# Reading an antibody interface on a bacterial MPN domain protein, one substitution at a time

The target is an MPN domain-containing protein from Bacteria; the sequence shown may be a single domain of it.

Target sequence: MILNNEQINYIINHAKKEYPKEVCGIIAGIVDNVKKIYRMKNVSEKPEICYFMDAKEQFKIFKKIRKQSFELLGIYHSHTNSKAYPSLRDVEMAYYDNVVYLIVSLENFNNPKIKAYKILNKKIKEQNIEKG

Starting antibody, heavy and light variable domains, each numbered sequentially: VH: EVKLHQSGAELVNPGASVKISCKAPGYTNTYSYTEWVKQRPGHGLEWIGEILPRFGDTNYNEKFKDKATFTADTSSNTAYMQLSSLTSDDSAVYYCAKGPLFYWGQGTTVTVSS VL: DIELTQSPSSMYASLGERVTITCKASQDVSNKLNWFQQKPGKSPKTLIYHASNLMDGVPSRFSGSGSGQDYSLIISSLEFEDMGIYYCLQLSADPVTFGGGTKLELK

Computed backbone of the complex, before any changes:
Amino acid sequence: MILNNEQINYIINHAKKEYPKEVCGIIAGIVDNVKKIYRMKNVSEKPEICYFMDAKEQFKIFKKIRKQSFELLGIYHSHTNSKAYPSLRDVEMAYYDNVVYLIVSLENFNNPKIKAYKILNKKIKEQNIEKG
Amino acid sequence: EVKLHQSGAELVNPGASVKISCKAPGYTNTYSYTEWVKQRPGHGLEWIGEILPRFGDTNYNEKFKDKATFTADTSSNTAYMQLSSLTSDDSAVYYCAKGPLFYWGQGTTVTVSS
Amino acid sequence: DIELTQSPSSMYASLGERVTITCKASQDVSNKLNWFQQKPGKSPKTLIYHASNLMDGVPSRFSGSGSGQDYSLIISSLEFEDMGIYYCLQLSADPVTFGGGTKLELK
Repeated sequence: MILNNEQINYIINHAKKEYPKEVCGIIAGIVDNVKKIYRMKNVSEKPEICYFMDAKEQFKIFKKIRKQSFELLGIYHSHTNSKAYPSLRDVEMAYYDNVVYLIVSLENFNNPKIKAYKILNKKIKEQNIEKG
Repeated sequence: EVKLHQSGAELVNPGASVKISCKAPGYTNTYSYTEWVKQRPGHGLEWIGEILPRFGDTNYNEKFKDKATFTADTSSNTAYMQLSSLTSDDSAVYYCAKGPLFYWGQGTTVTVSS
Repeated sequence: DIELTQSPSSMYASLGERVTITCKASQDVSNKLNWFQQKPGKSPKTLIYHASNLMDGVPSRFSGSGSGQDYSLIISSLEFEDMGIYYCLQLSADPVTFGGGTKLELK
């Protein structure tokens, strides 16, 4: 997954702005080049410890992605008090096959960590974040 | 590498129906549209329409709305196109594609006997 | 529907030659125009997306340019493997439409 500094900062700033609530969003682009990042509302009943995206809002974004000739590349969310690694719940709730899960950790609020993973058949494999 | 695999060639009688499958085991994103395209020699390429498998959302080219029906089985990562009331004009190669027409299947030849 | 007119419909070119293929849209497609190559008996291969962006694994001798209604595919130095038919397509409006193709043959 290729992200520039502006795109990385856009995700981190979203996470910091909503702290101590988890944030989430949709990452779109072409092949592995990120072109658009959509901040999404976390509508979870327990937003400090998990995230949930409304199905109607997801559908609207997927239509926008199609109209831009882009593809879904990834989903991001933040952890407010744990490291940038998929939790057991993240693995169980990984509905998006063949996409990259990007996790921002604000465990150290002033030193955010960002990491990418694929989750397939409940198996976690770290992915590279390349600077574009 | 993304690999889309389509069902095999069909030889069918006029008036029959055919169902073409498209499997994407290396590209399993159910939140991506599956596109369908018809190609005939001398008539170029024609977009038939698309389906978003996760939500069942379909968009048909008006020319094909009474000819083609899209379905999908997300558990098997398979999209389907059914062609009905076949005529000789339906004899063509049919492609599925994903990633807004970036990744194409190998094509399925349909031949309607006269 | 948006009509795409490709020129030329066919051409002969020599190895090492610069080749230019054009695609004119009947209305503004806002750079939502892709180019693909198709060889006989094979499926399409996408070369260029959004008018000017090269797909991964496509040789750098391919480039795209244009805006609005007028787009071009350029092969800077023709190679033997570049023979085939080249198409443009637009994703600006439904239905998706295709150019008529340009058949590129070795002189």

Every structure here is a computer model, and every effect on binding comes from a calculated interface score, not an experiment.

## Heavy-chain CDR-H3

The first candidate carried heavy-chain Gly99 to His. Gly99 sat in CDR-H3 and, having no side chain, made only slight contact with target Glu71. The substitution made a better predicted binder and became the baseline. In the model, the His99 side chain hydrogen-bonded to the backbone of target Arg66 and Phe70 and packed against Arg66. Heavy-chain Glu35 lost its salt bridge with Arg66, so the gain had a cost. A likely reason is that histidine brings a polar aromatic ring where glycine offered nothing.

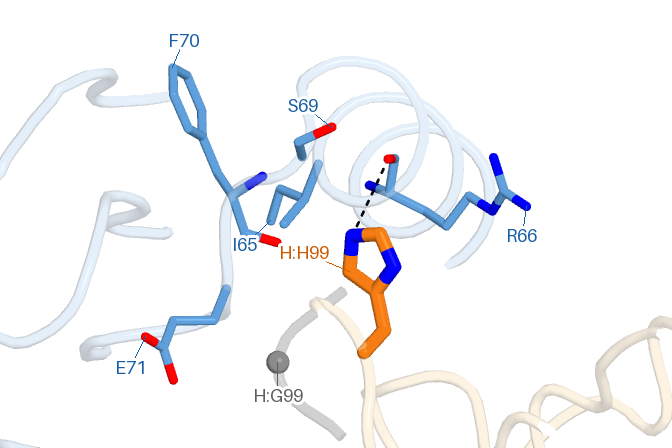
Heavy-chain Gly99 to His, with the old side chain in gray, the new one in orange and target residues including Arg66, Phe70 and Glu71 in blue. Here and below, any dashes link polar atoms that lie close in one sampled model; the description keeps to bonds found in a majority of the models.

The next candidate changed heavy-chain Phe102 to Thr. Phe102, also in CDR-H3, packed on target Ile30. The predicted effect was neutral, and the baseline stayed. Thr102 made no steady contact with the target, as might be expected of a smaller, more polar side chain. Elsewhere, heavy-chain Lys98 gained a salt bridge with Glu71, while His99 lost its bond to the Arg66 backbone. These shifts may have offset one another.

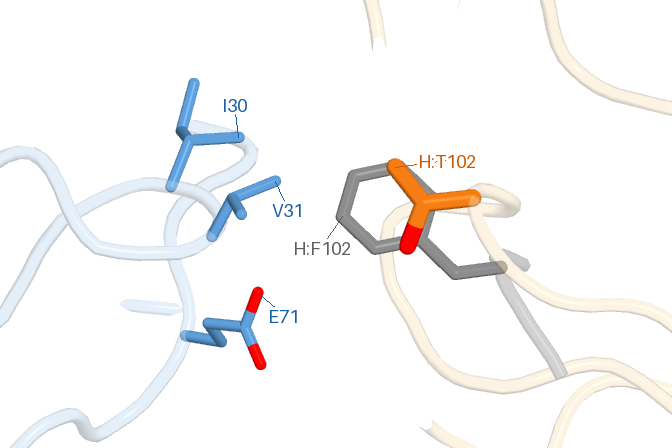
Heavy-chain Phe102 to Thr, near target Ile30, Val31 and Glu71.

## Light-chain CDR-L3

Light-chain Asp94 to Gln came next. Asp94 formed a salt bridge with target Arg66. Gln94 was a poorer predicted binder, and the baseline was kept. The new side chain made only marginal contact with Arg66. Heavy-chain Glu35 recovered its salt bridge to that arginine, but this evidently did not make up the difference. Glutamine is polar yet uncharged, so the lost charge pairing is a plausible cause.

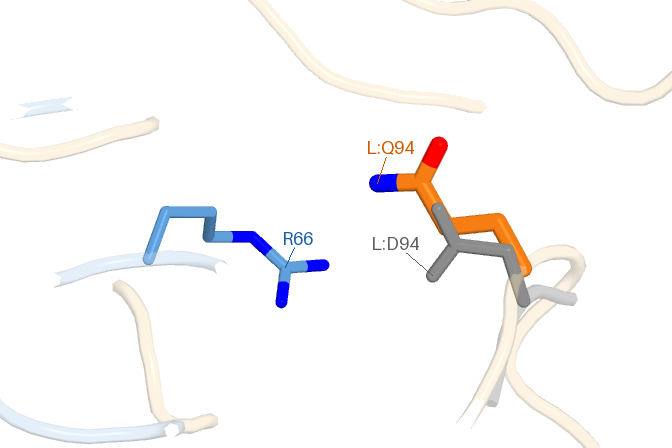
Light-chain Asp94 to Gln, facing target Arg66.

At the same position, another candidate replaced Asp94 with Ala, again removing the salt bridge with Arg66. This was expected to reduce affinity, so the baseline did not change. Ala94 had no steady target contact at all. Its small, uncharged side chain offers arginine little, which probably explains the loss.

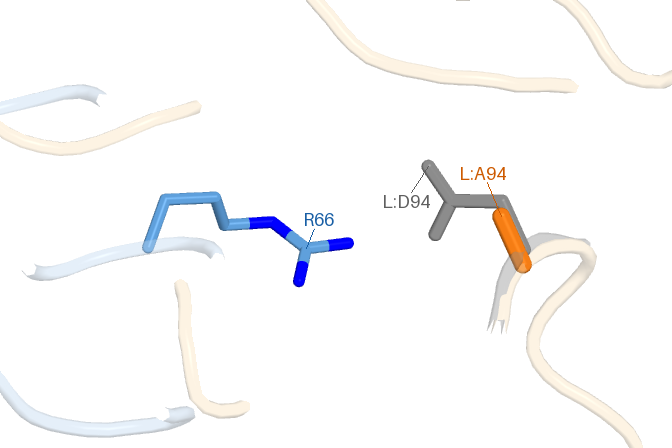
Light-chain Asp94 to Ala, facing target Arg66.

## CDR-H3 beside target Arg66 and Ser69

Heavy-chain Pro100 to Thr was tried on the same baseline. Pro100 lay next to His99 and only grazed target Ser69 and Glu71. The predicted effect was negative, and the substitution was dropped. Thr100 did pack on Ser69, but His99 gave up both its packing on Arg66 and its hydrogen bond to the Arg66 backbone, bonding to Glu71 instead. The disturbance to His99 may have outweighed the local gain.

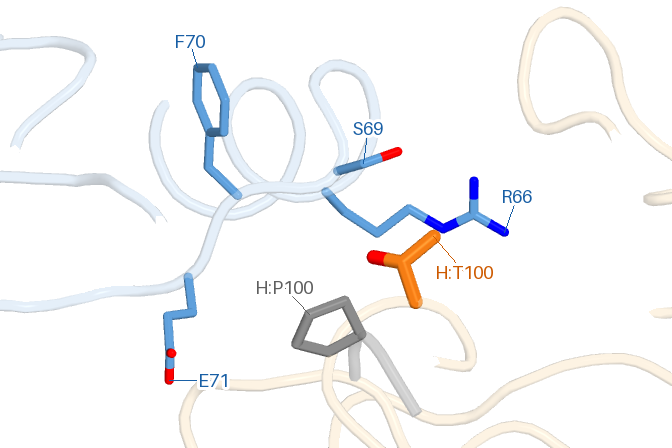
Heavy-chain Pro100 to Thr, near target Arg66, Ser69, Phe70 and Glu71.

Another candidate returned to position 99, with heavy-chain His99 to Tyr. His99 held the backbone of Arg66 and Phe70 and packed on Arg66. Tyrosine proved a poorer predicted binder, leaving the baseline in place. Tyr99 packed on Arg66 and Ser69 but made neither of the backbone hydrogen bonds. Both residues are aromatic, so the larger size of tyrosine and those missing bonds are the likelier reasons.

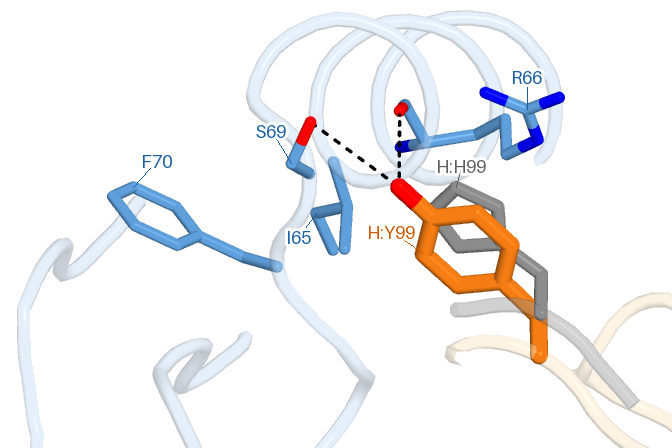
Heavy-chain His99 to Tyr, near target Ile65, Arg66, Ser69 and Phe70.

## CDR-H1 and the centre of CDR-L3

In CDR-H1, heavy-chain Tyr31 was changed to Phe. Tyr31 packed on target Phe62, Leu72 and Tyr96. The substitution was predicted to be tolerated, with no real change, and was not carried forward. Phe31 still packed on Phe62 and Tyr96. The two side chains differ only by a hydroxyl, which seems to matter little here; the aromatic ring appears to do most of the work.

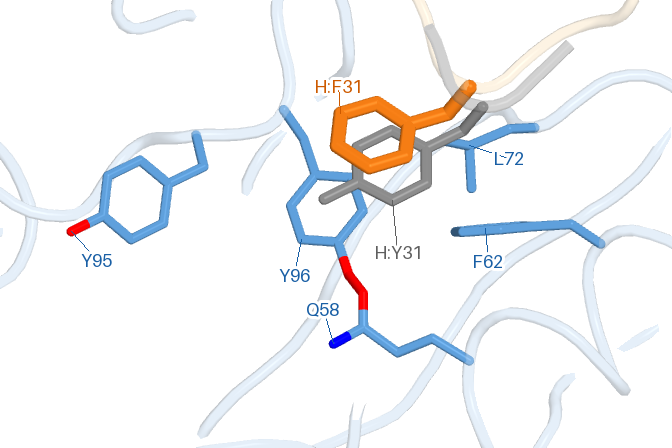
Heavy-chain Tyr31 to Phe, near target Phe62, Leu72 and Tyr96.

Light-chain Leu91 to His followed. Leu91, in CDR-L3, packed on target Ser69 and hydrogen-bonded to it through its own backbone. The substitution was predicted to be damaging, and the baseline stood. Yet His91 kept both contacts and added a side-chain hydrogen bond to Ser69. Heavy-chain His99 lost its bond to the Phe70 backbone, but the contacts do not clearly explain the result.

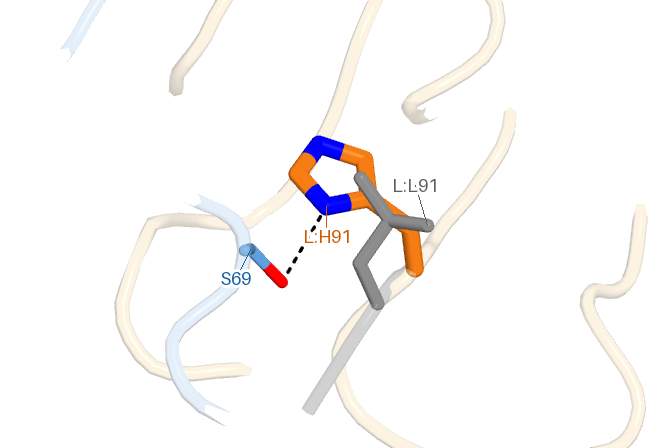
Light-chain Leu91 to His, beside target Ser69.

Back in CDR-H1, a candidate replaced heavy-chain Tyr33 with Gly. Tyr33 packed its ring on target Arg66. The predicted effect was strongly negative, far below the baseline, which was retained. The model could not place the new interface reliably, so no replacement contacts can be read from it. Removing the whole aromatic side chain beside Arg66 is a reasonable suspect.

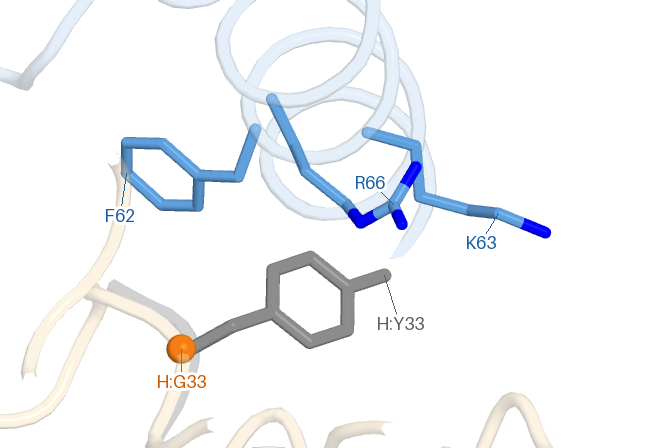
Heavy-chain Tyr33 to Gly, near target Phe62, Lys63 and Arg66.

## From CDR-H3 across to CDR-L2

Position 100 was revisited with heavy-chain Pro100 to Leu, again replacing a proline that only grazed Ser69 and Glu71. This was a poorer predicted binder, and the baseline held. Leu100 packed on Arg66, Ser69 and Phe70, more than proline had managed. His99, however, lost its packing on Arg66 and its bonds to the target backbone, turning to Glu71. As with threonine, a disturbed His99 may be the price.

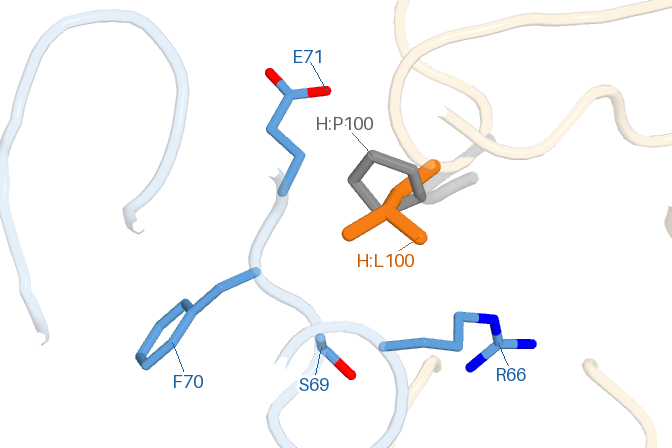
Heavy-chain Pro100 to Leu, near target Arg66, Ser69, Phe70 and Glu71.

On the light chain, framework residue Tyr49 was changed to His. Tyr49 packed on target Ile30 and Val31. The substitution was expected to reduce affinity and went no further. His49 kept Ile30 but lost Val31, and neighbouring light-chain His50 no longer packed on Phe70. Histidine's smaller, more polar ring probably suits these hydrophobic residues less well.

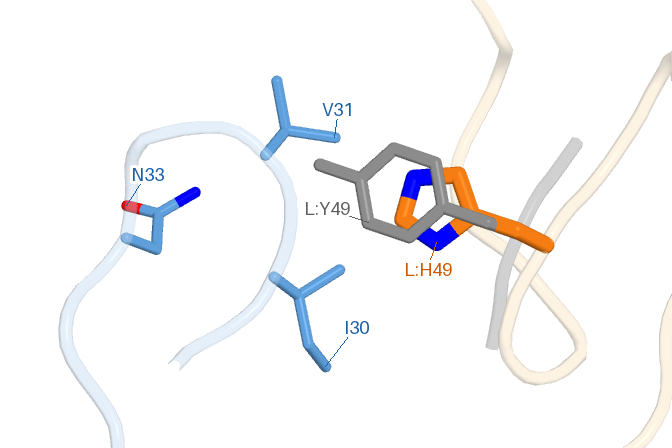
Light-chain Tyr49 to His, near target Ile30, Val31 and Asn33.

Close by in CDR-L2, light-chain Asp56 was changed to Met. Asp56 made only slight contact with target Val31. The candidate scored level with the baseline, which remained. Met56 made a similarly slight contact, now with Asp32. A side chain this loosely engaged probably has little influence, whether charged or hydrophobic.

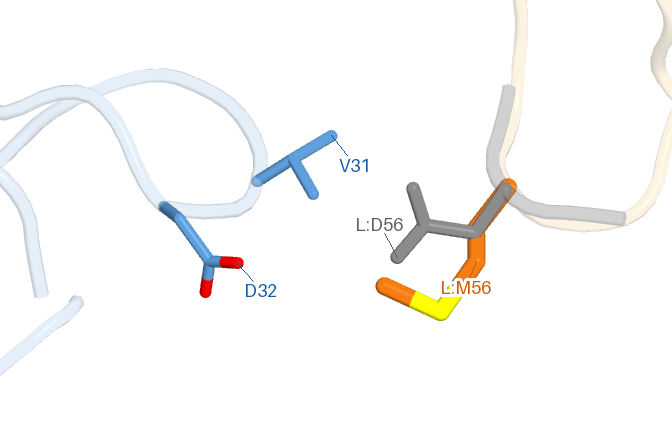
Light-chain Asp56 to Met, near target Val31 and Asp32.

## CDR-L3, CDR-H3 and CDR-L1

Light-chain Asp94 was then changed to Trp, once more giving up the salt bridge with Arg66. This time the substitution was predicted to be tolerated, no better and no worse, so the baseline stayed. Trp94 packed on Arg66 and Lys67. Its broad aromatic surface may compensate for the missing charge, something neither glutamine nor alanine could do.

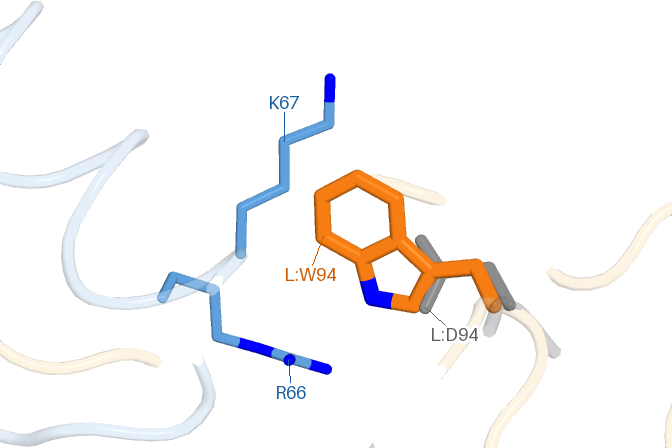
Light-chain Asp94 to Trp, near target Arg66 and Lys67.

Next, heavy-chain Pro100 became Lys, replacing the same light contacts with Ser69 and Glu71. The predicted effect was severely damaging, and the baseline was kept. No dependable placement emerged from the model, so the cause stays uncertain. Putting a positive charge near target Arg66 is one possible problem, even with Glu71 close by.

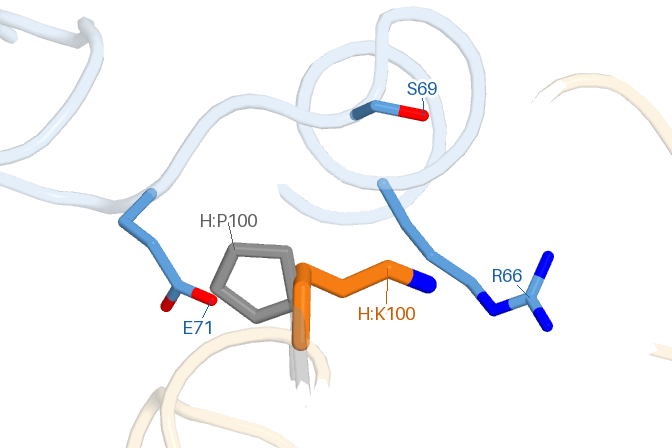
Heavy-chain Pro100 to Lys, near target Arg66, Ser69 and Glu71.

In CDR-L1, light-chain Lys32 was changed to Leu. The Lys32 side chain hydrogen-bonded to the backbone of target Lys67 and packed on Gln68 and Ser69. The substitution was predicted to be advantageous and became the new baseline. Leu32 packed only on Ser69, while light-chain His50 gained a hydrogen bond to Ser69. Removing a positive charge near Lys67 may have helped, though the contact changes alone do not settle it.

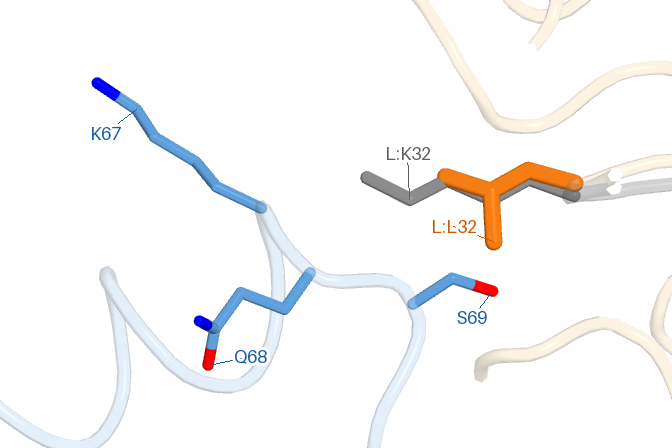
Light-chain Lys32 to Leu, near target Lys67, Gln68 and Ser69.

The best design overall therefore combined heavy-chain His99 with light-chain Leu32. It was a far better predicted binder than the starting antibody, though its modelled interface earned only moderate confidence.

Final design: VH: EVKLHQSGAELVNPGASVKISCKAPGYTNTYSYTEWVKQRPGHGLEWIGEILPRFGDTNYNEKFKDKATFTADTSSNTAYMQLSSLTSDDSAVYYCAKHPLFYWGQGTTVTVSS VL: DIELTQSPSSMYASLGERVTITCKASQDVSNLLNWFQQKPGKSPKTLIYHASNLMDGVPSRFSGSGSGQDYSLIISSLEFEDMGIYYCLQLSADPVTFGGGTKLELK

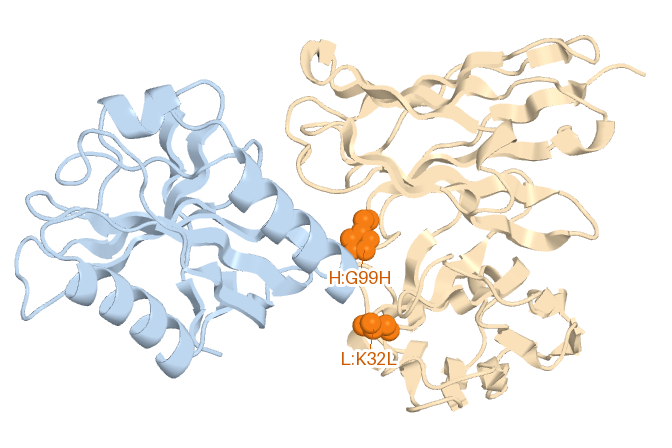
The whole final complex, with the target in pale blue, the antibody in pale orange and the side chains that differ from the start as orange spheres.

## What this target wants from a binder

The predictions favor building around target Arg66. Heavy-chain position 33 should keep an aromatic ring there; glycine looked very costly. Light-chain position 94 favors a negative charge, with tryptophan a possible substitute, but not glutamine or alanine. Heavy-chain Glu50 also forms a salt bridge with Arg66 in the final model, though it was never varied.

Heavy-chain position 99 favors histidine, which can pack on Arg66 and reach the target backbone, over glycine or tyrosine. Proline is the safest choice beside it at position 100: threonine and leucine made more local contact yet fared worse, and lysine did much worse.

At the hydrophobic patches, heavy-chain position 31 needs an aromatic ring for Phe62 and Tyr96, with or without a hydroxyl. Light-chain position 49 favors tyrosine over histidine against Ile30 and Val31. Around Ser69, leucine is favored at light-chain positions 32 and 91, for reasons the contacts only partly show. Heavy-chain position 102 and light-chain position 56 appear more forgiving, on the evidence of one substitution each.

The broader lesson is to avoid judging a substitution by its own new contacts alone, since several that gained local contact were still predicted to bind less well.